# An antibody Fv against a Chloroflexota HicB antitoxin

The target is a type II toxin-antitoxin system HicB family antitoxin from Chloroflexota.

Target sequence: MPMELSLEEHLAVPYRLVMESFEDVDGEWRRRASYPELPGCTVVGDSAVDVIDELDLLREQLIQQMFESGTPVPIPRPPLRSRPPILDEARLGFVKYLLEKGAISEHENG

Starting Fv sequence: VH: EVQLVQSGAEVKKPGESLKISCKGSGYTFTAYNIGWVRQMPGKGLEWMGIINPIASKARYSPSFQGQVTISADKSISTAYLQWSSLKASDTAMYYCARFVFFGDQMLFYIWGQGTMVTVSS VL: DIQMTQSPSTLSASVGDRVTITCRASQSIDDYLAWYQQRPGKAPKLLIYKASTLQSGVPSRFSGSGSGTEFTLTISSLQPDDFATYYCQHSYYPYRIYTFGQGTKVEIK

In silico complex, binder last:
């Protein structure tokens, strides 16, 4: 079926995630993560977790921009029926747990 | 149409706090990042940082890390730049700009009108 | 970090002159470079992206060239509205670094 998806449905489409560690041209080891099925959806950085979090925020923005401009949003697979775990919430939950146990203080969350 | 409207000029003394704003209109605020750019009198443009308003997640230029706070309130389509304690060297024009992506390129396409901040005794 | 260095810092020219401004990157940035114009008292305006692509509405007297570490902006025949300061900027998003050059001011002779 040709899919005319809502914005929410587009945001639930699972894209192929590719992630690698690589030696950059300056000799530093970095992480690159991308959704190759979304043009321009790539992030590079030192931390795998940070790179994945940034990539997912970028994915959402690129989908919103394409949707609003009328540019076809790629649909390589049907949208998920359930939402995947939200990495930012998982990290926030861990930070809240550490605060409750007294392992860190609020000024370190800034 | 698409606009970024910044708060008015500020005259402050060293040690005072300040929070200036950048309100977006005519577009879906969360769909685009907002960047802040400093221009000291007679000097060039310096990027300070960017914010993704979906999660209010900011990233800073190394020169500005720990010097300012960038935040956003998506419920009112507004980004902020904030100092806890101003210095005379913070005297500058401050621009906000909305990013536009062409593939893997980031471009500062829509700019606010600027906010002049003067910090002097 | 990638540093962007422009030359000259200031340039005096007359209406009708050909003007060339150079931007050098401290390491290769392929063609991921943008050019901005800032008229006195105004916010910057995007002119060129991907080293050589003119933004919509930019007059054809503006052109950009280069790749790797050396880039140029050329104004083929300077007009009164072109007296402004010009900035290059690294534009490759994945690294999330957005360094501007220090600027080149084009003044009336």
């Amino acid at each position: 079926m040709p899919m005319e998806l809502s914005l929410e449905e587009h945001l639930a489409v699972p894209y192929r995630l590719v992630m690698e560690s690589f030696e950059d041209v300056d000799g530093e080891w970095r992480r690159r993560a991308s959704y190759p099925e979304l043009p321009g959806c790539t992030v590079v950085g030192d931390s795998a977790v940070d790179v994945i979090d940034e990539l997912d925020l970028l994915r959402e923005q690129l989908i919103q921009q394409m949707f609003e401009s009328g540019t076809p949003v790629p649909i390589p697979r049907p949208p998920l029926r359930s939402r995947p775990p939200i990495l930012d919430e998982a990290r926030l939950g861990f930070v809240k747990y550490l605060l409750e146990k007294g392992a860190i203080s609020e000024h370190e969350n800034g | 149409e698409v606009q970024l409207v910044q708060s008015g000029a500020e005259v402050k003394k060293p040690g005072e706090s300040l929070k200036i704003s950048c309100k977006g209109s005519g577009y879906t605020f969360t769909a685009y990042n907002i960047g802040w750019v400093r221009q000291m009198p007679g000097k060039g443009l310096e990027w300070m940082g960017i914010i993704n308003p979906i999660a209010s997640k900011a990233r800073y230029s190394p020169s500005f890390q720990g010097q300012v706070t960038i935040s956003a309130d998506k419920s009112i389509s507004t980004a902020y730049l904030q100092w806890s304690s101003l210095k005379a060297s913070d005297t500058a024009m401050y621009y906000c700009a909305r990013f536009v992506f062409f593939g893997d390129q980031m471009l500062f396409y829509i700019w606010g009108q600027g906010t002049m901040v003067t910090v002097s005794s | 970090d990638i540093q962007m260095t422009q030359s000259p810092s200031t340039l005096s020219a007359s209406v009708g002159d050909r003007v060339t401004i150079t931007c050098r990157a401290s390491q290769s940035i392929d063609d991921y470079l943008a050019w901005y114009q800032q008229r006195p008292g105004k916010a910057p305006k995007l002119l060129i992206y991907k080293a050589s692509t003119l933004q919509s509405g930019v007059p054809s007297r503006f052109s950009g060239s280069g790749s790797g570490t050396e880039f140029t902006l050329t104004i083929s025949s300077l007009q009164p509205d072109d007296f402004a300061t010009y900035y290059c900027q690294h534009s490759y998003y994945p690294y999330r670094i957005y360094t501007f050059g220090q600027g080149t001011k084009v003044e009336i002779k």

Every structure and binding outcome here is predicted, and none is measured.

## The heavy-chain loops and CDR-L3

The first variant changes H:asparagine 33 to phenylalanine, H:asparagine 52 to serine and H:phenylalanine 99 to leucine (H: and L: mark the binder's heavy and light chains, each numbered sequentially; unprefixed residues are the target's). Both asparagines hydrogen-bond to Gln61 on a target helix, H:Asn52 also rests on Leu57, and H:Phe99 makes no consistent contact. With the three together, predicted binding improves, and this becomes the incumbent, the design on which further mutations are made.

H:Phe33 lies against Gln61 and makes a backbone hydrogen bond with it, H:Ser52 keeps Leu57, and H:Leu99 still has no regular partner. Nearby, H:Thr28 and H:Tyr32 gain contacts with Glu68, H:Phe101 replaces H:Ala31 in bonding to Gln65, and H:Ile54 leaves Leu57 and Glu60. The loops seem to resettle along the helix, though no single mutation can take the credit here.

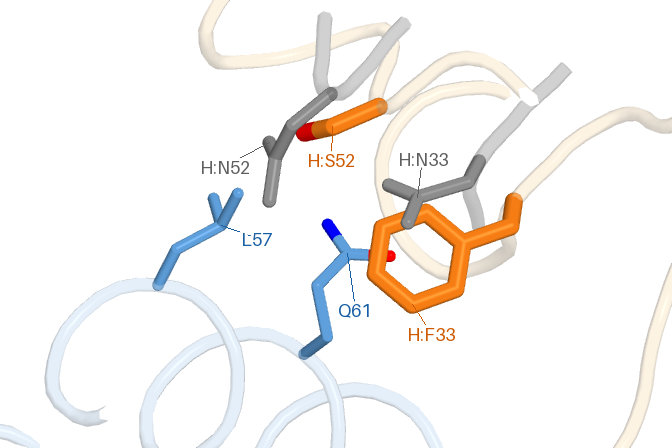
H:asparagine 52 to serine and H:asparagine 33 to phenylalanine beside Leu57 and Gln61, with old side chains gray, new ones orange and target residues blue. Dashes in these pictures mark polar contacts in a single prediction; the text goes by what most predictions agree on, which may be fewer bonds.

Next is L:tyrosine 93 to leucine, where the ring sits against Leu58 of the helix. This mutation weakens predicted binding. The leucine still reaches Leu58, but H:Asp104 loses its contact with Gly40. Hydrophobicity alone is apparently insufficient, and the flat ring may help support the neighboring CDR-H3.

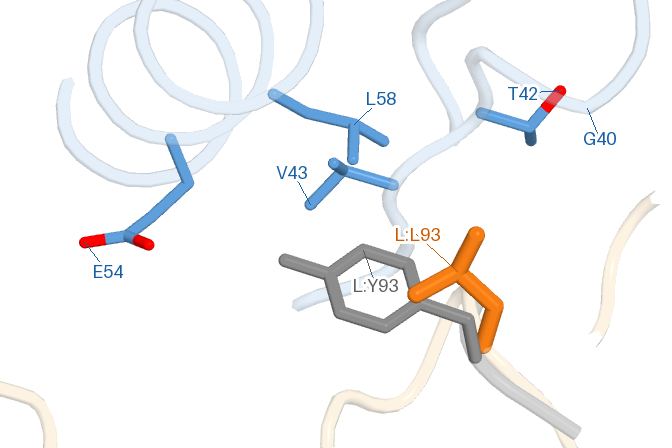
L:tyrosine 93 to leucine, with target Gly40, Thr42, Val43, Glu54 and Leu58.

Another variant combines H:phenylalanine 33 to leucine, H:serine 52 to isoleucine and L:proline 94 to threonine. The heavy-chain residues touch Gln61 and Leu57 respectively, while the proline rests on Thr42 and pairs its backbone with Val44 in a target strand. In silico, the combination should lower affinity.

H:Leu33 stays against Gln61 without the backbone hydrogen bond, and H:Ile52 only grazes the helix. L:Thr94 keeps the proline's contacts, adds packing with Val43 and Val44, and hydrogen-bonds to the Thr42 backbone. Losses at the helix may outweigh these gains, but the mutations cannot be separated.

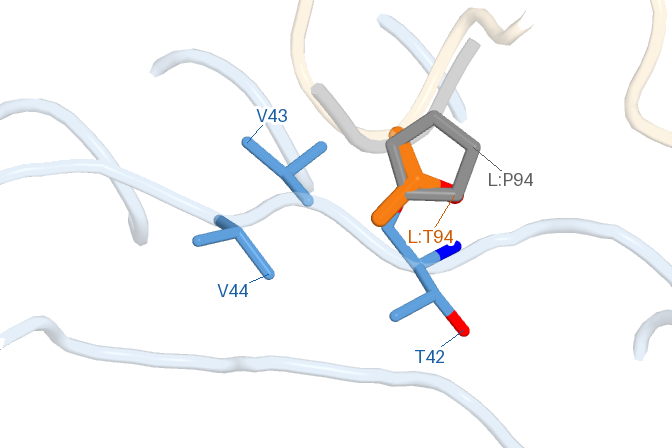
L:proline 94 to threonine, with target Thr42, Val43 and Val44.

## Around the Gly40 loop and the adjoining strand

H:aspartate 104 to arginine reverses the charge of a CDR-H3 residue that lies against Gly40, in a target loop. The prediction is that this greatly weakens binding. No reliable bound arrangement emerges, so there are no new contacts to read. My guess is that arginine's length, its positive charge or both are unsuited to this spot.

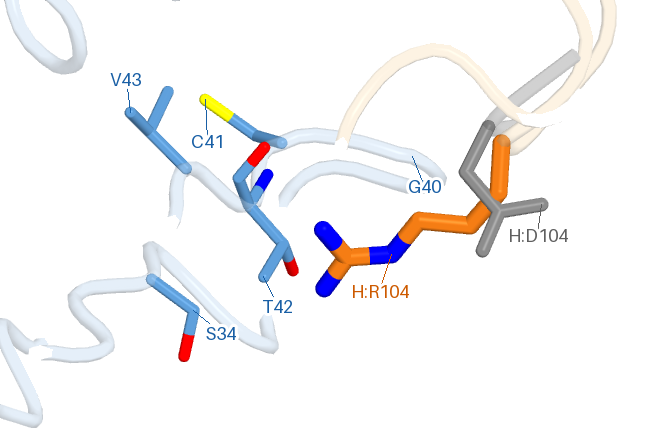
H:aspartate 104 to arginine, laid onto the incumbent's pose near target Ser34, Gly40, Cys41, Thr42 and Val43.

L:proline 94 to methionine puts a flexible side chain where the ring meets Thr42 and the backbone pairs with Val44. For this variant, computed affinity declines. Methionine keeps the pairing and spreads over Thr42, Val43 and Val44, and L:Tyr93 picks up Val43 and Glu54, while H:Asp104 comes off Gly40. Proline restricts its own backbone, and I suspect that holding CDR-L3 in shape is worth more than the added packing.

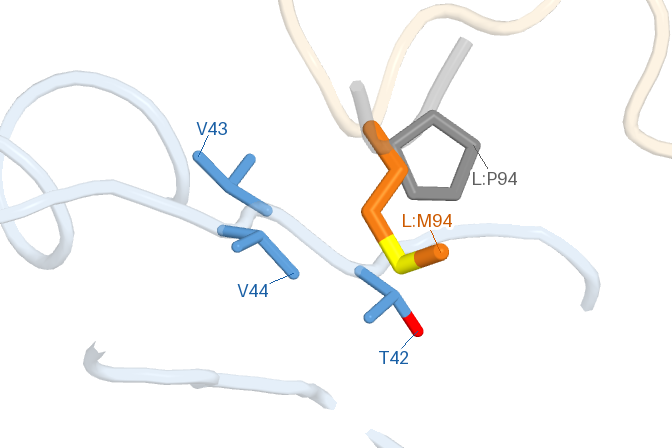
L:proline 94 to methionine, with target Thr42, Val43 and Val44.

H:serine 52 to arginine, L:tyrosine 93 to arginine and L:proline 94 to alanine come together, replacing residues that touch Leu57, Leu58 and the strand respectively. Against the incumbent, this variant loses heavily on predicted affinity. The Fv cannot be placed with any certainty. Putting charges against two leucines is a plausible cause, as is losing the proline's stiffness.

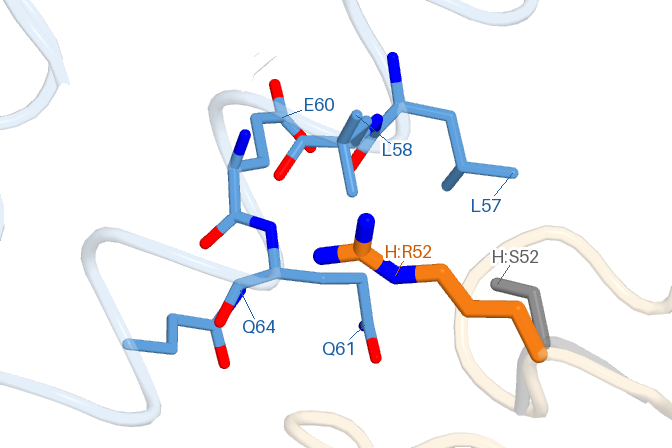
H:serine 52 to arginine, laid onto the incumbent's pose near target Leu57, Leu58, Glu60, Gln61 and Gln64.

L:proline 94 to tryptophan changes only the residue facing Thr42 and Val44. Here modelled binding suffers badly, and the complex has no dependable geometry. Like methionine, tryptophan gives up the backbone restraint, and its bulky indole is probably also harder to fit beside the strand.

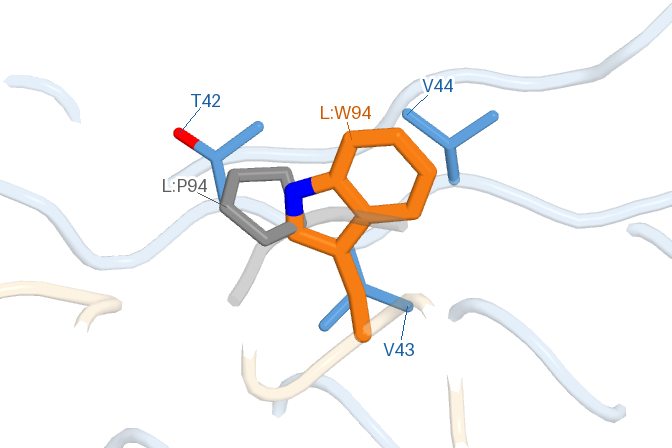
L:proline 94 to tryptophan, with target Thr42, Val43 and Val44.

## The helix face and CDR-H3

H:phenylalanine 33 to asparagine restores the starting residue where the ring covers Gln61. The reversion weakens predicted binding. Asparagine hydrogen-bonds to Gln61 again, but the backbone bonds linking H:Thr28 to Glu68 and H:Thr30 to Gln61 disappear, as does H:Tyr32's contact with Glu68. This isolates a contribution from the phenylalanine, which probably helps seat the whole of CDR-H1.

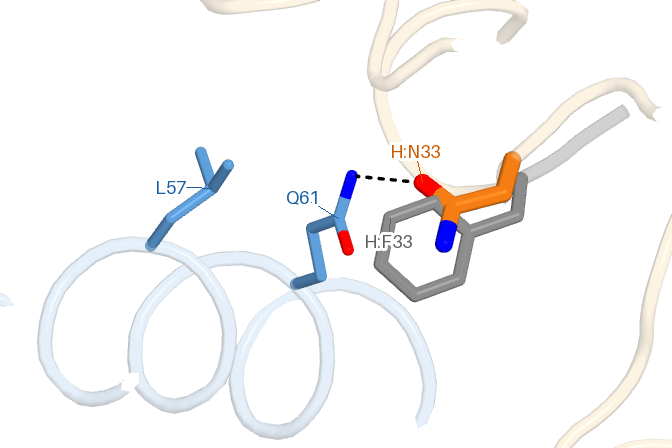
H:phenylalanine 33 to asparagine, with target Leu57 and Gln61.

H:serine 52 to threonine adds a methyl group to the residue beside Leu57. In silico, this should not appreciably alter affinity, and serine stays. Threonine leans on Gln61 instead, and H:Thr28 loses a hydrogen bond to Glu68. Either small hydroxyl side chain seems to fit.

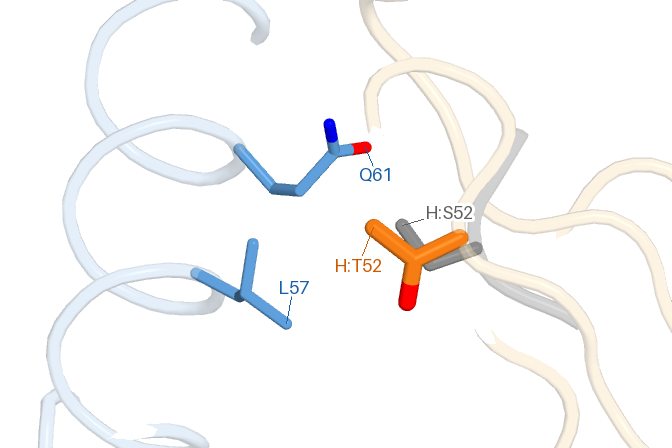
H:serine 52 to threonine, with target Leu57 and Gln61.

H:aspartate 104 to glutamate lengthens the side chain at Gly40 by a methylene and keeps its charge. The expectation from the model is stronger binding, and the variant becomes the incumbent. H:Glu104 retains Gly40 and adds a hydrogen bond to Thr42. Extra reach probably brings the carboxylate to the strand. Given the arginine result, length seems useful only with a suitable group at the end.

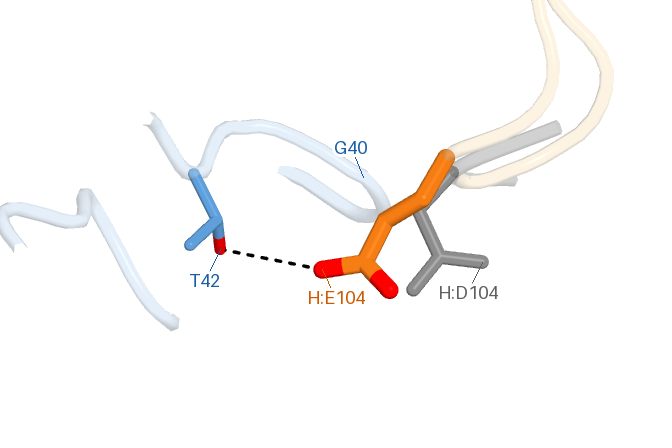
H:aspartate 104 to glutamate, with target Gly40 and Thr42.

In CDR-H2, H:isoleucine 54 to tyrosine replaces a residue that now only brushes Gln64. For this variant, predicted affinity improves, and the tyrosine is carried forward. Its ring lies against both Gln64 and Leu11, a helical residue far away in the target's sequence. H:Lys57 gains contact with Leu57, while H:Ser52 lets go of Leu57 and Gln61, and H:Thr30 loses its bond to Gln61. The broader packing apparently more than repays those losses.

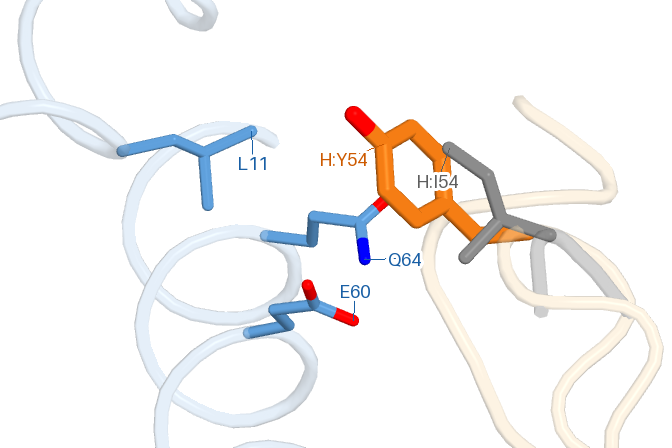
H:isoleucine 54 to tyrosine, with target Leu11, Glu60 and Gln64.

H:phenylalanine 101 to leucine alters the CDR-H3 residue that covers Leu58 and Leu62 and makes a backbone hydrogen bond with Gln65. Against the incumbent, it roughly ties on predicted affinity and is not adopted. Leucine preserves those contacts and adds Gln61. Elsewhere, H:Thr30 and H:Ser52 regain bonds to Gln61, and L:Tyr93 bonds to the Gly40 backbone as H:Glu104 leaves that residue. This patch seems to need hydrophobic cover, with or without a ring.

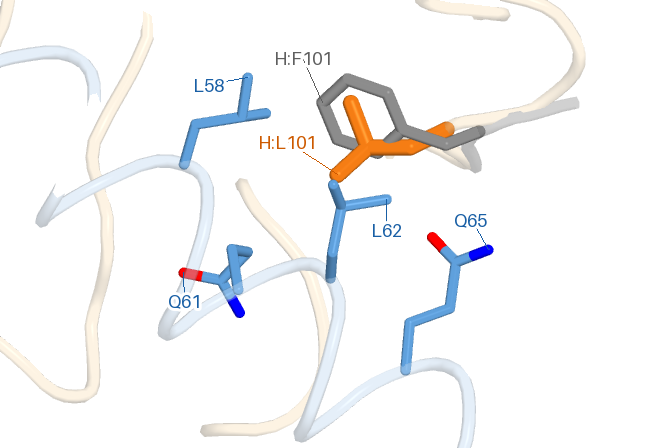
H:phenylalanine 101 to leucine, with target Leu58, Gln61, Leu62 and Gln65.

## The aromatic contacts and the rim

L:tyrosine 95 to arginine replaces a ring that lies against Asp24 and Val44 and hydrogen-bonds to the aspartate. Predicted binding is essentially unaffected, so tyrosine remains. Arginine keeps Val44 and forms a salt bridge with Asp24, but also approaches the target's Arg30 and Arg32. Attraction and repulsion plausibly cancel.

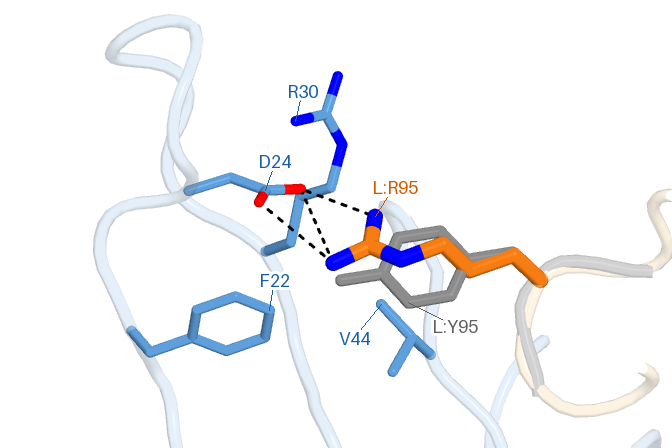
L:tyrosine 95 to arginine, with target Phe22, Asp24, Arg30 and Val44.

The next variant joins H:phenylalanine 33 to tyrosine, H:tyrosine 54 to leucine and L:proline 94 to aspartate. In the incumbent, H:Phe33 covers Leu57 and Gln61, H:Tyr54 meets Leu11 and Gln64, and L:Pro94 holds Thr42 and Val44. Together these mutations sharply weaken predicted binding, leaving no trustworthy model of the contacts. A crowded hydroxyl, a lost ring or a charge in place of proline could each contribute. Earlier single mutations make me suspect the proline, but this variant cannot settle it.

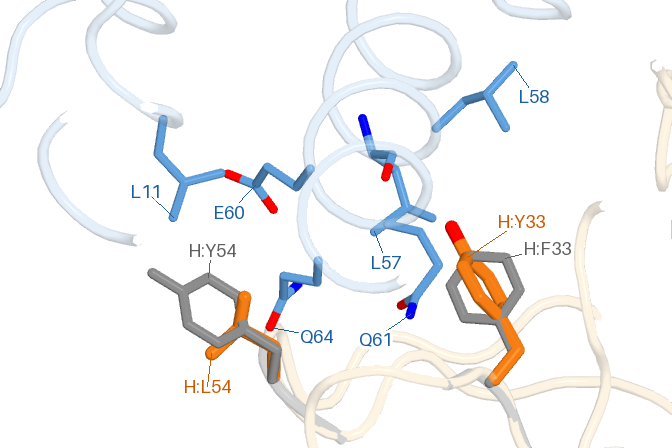
H:tyrosine 54 to leucine and H:phenylalanine 33 to tyrosine, laid onto the incumbent's pose near target Leu11, Leu57, Gln61 and Gln64.

H:tyrosine 27 to valine shrinks a CDR-H1 residue that hardly reaches Glu68. Binding is expected to be about unchanged, and the incumbent stands. Valine makes the same glancing contact, which suggests that this side chain contributes little to the interface.

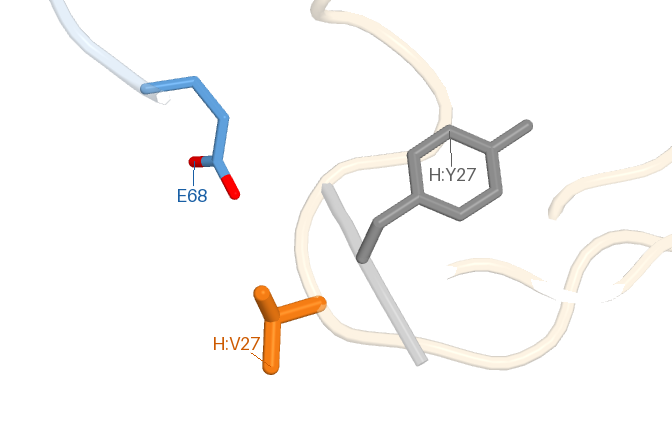
H:tyrosine 27 to valine, with target Glu68.

L:tyrosine 93 to phenylalanine removes the hydroxyl from the ring on Leu58. For this variant, computed affinity holds steady, and tyrosine is kept. Phenylalanine also rests on Leu58. Read alongside the leucine variant, this suggests that the aromatic ring matters and the hydroxyl is dispensable.

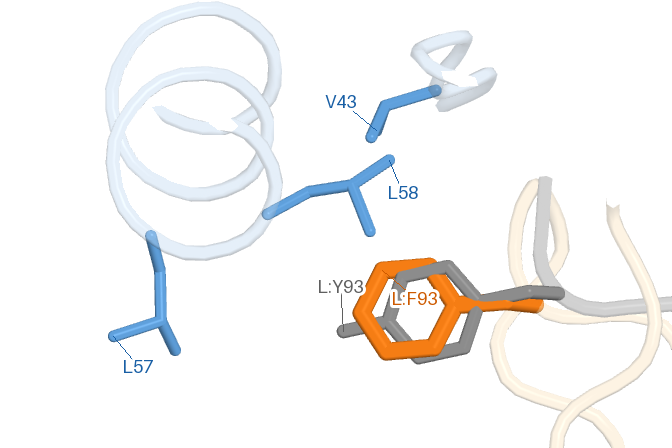
L:tyrosine 93 to phenylalanine, with target Val43, Leu57 and Leu58.

H:threonine 28 to alanine trims a residue with both backbone and side-chain hydrogen bonds to Glu68. The variant comes out about level with the incumbent on predicted affinity and is set aside. Alanine keeps the backbone bond and sits against Glu68, while H:Thr30 and H:Ser52 recover bonds to Gln61. Either these compensate or the hydroxyl's bond is worth little.

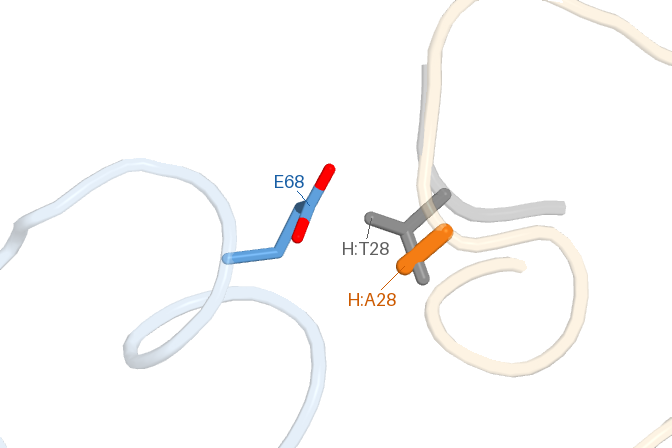
H:threonine 28 to alanine, with target Glu68.

H:phenylalanine 33 to glutamine exchanges the ring over Leu57 and Gln61 for a flexible amide. In silico, this should lower affinity. Glutamine keeps Gln61 but loses Leu57, although H:Thr30 regains its bond to Gln61 and H:Phe101 settles against Gln65. As with asparagine, a polar side chain seems a poor substitute for a broad nonpolar face.

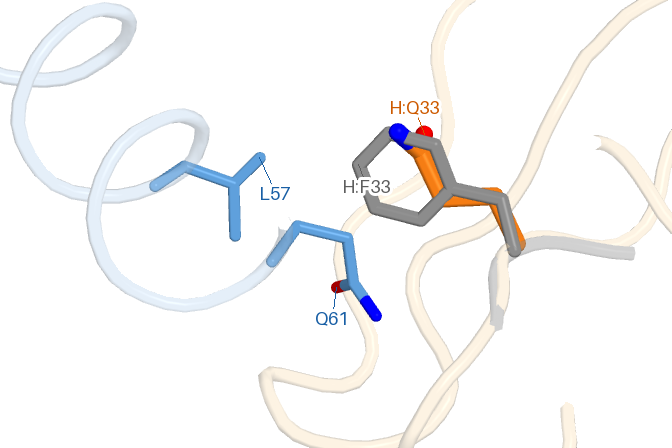
H:phenylalanine 33 to glutamine, with target Leu57 and Gln61.

## The interface as a whole

The best design is the variant that introduces H:Tyr54. It also carries H:Phe33, H:Ser52, H:Leu99 and H:Glu104, with the light chain unchanged. Its interface is confidently modelled, and its predicted binding is far better than that of the starting Fv.

Final Fv sequence: VH: EVQLVQSGAEVKKPGESLKISCKGSGYTFTAYFIGWVRQMPGKGLEWMGIISPYASKARYSPSFQGQVTISADKSISTAYLQWSSLKASDTAMYYCARLVFFGEQMLFYIWGQGTMVTVSS VL: DIQMTQSPSTLSASVGDRVTITCRASQSIDDYLAWYQQRPGKAPKLLIYKASTLQSGVPSRFSGSGSGTEFTLTISSLQPDDFATYYCQHSYYPYRIYTFGQGTKVEIK

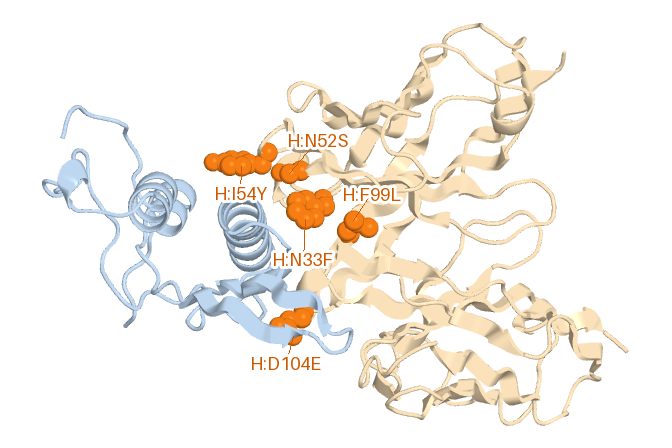
The whole final complex, with the target pale blue, the binder pale orange and side chains that differ from the start as orange spheres.

Along the target helix, the predictions favor broad, mostly nonpolar side chains: phenylalanine at H:33 over Leu57 and Gln61, tyrosine at H:54 reaching Leu11 and Gln64, and tyrosine or phenylalanine at L:93 on Leu58. At H:101, phenylalanine and leucine cover Leu58 and Leu62 about equally well. H:Arg59 adds a salt bridge to Glu54, although no variant tests its value.

At the strand and loop, they favor proline at L:94, with its backbone paired to Val44, and glutamate at H:104 beside Gly40. The glutamate's bond to Thr42 does not persist in the final model, so that explanation remains tentative. Serine or threonine suits H:52, and H:27, H:28 and L:95 tolerate the substitutions tried.

The predictions argue against replacing L:Pro94, especially with tryptophan, and against an amide at H:33, leucine at L:93 or arginine at H:104. Arginines beside Leu57 and Leu58 also look risky, though they appear only in combination. Added contacts are not enough on their own, as methionine at L:94 and arginine at L:95 illustrate, so each is best weighed against what the neighboring residues lose or repel.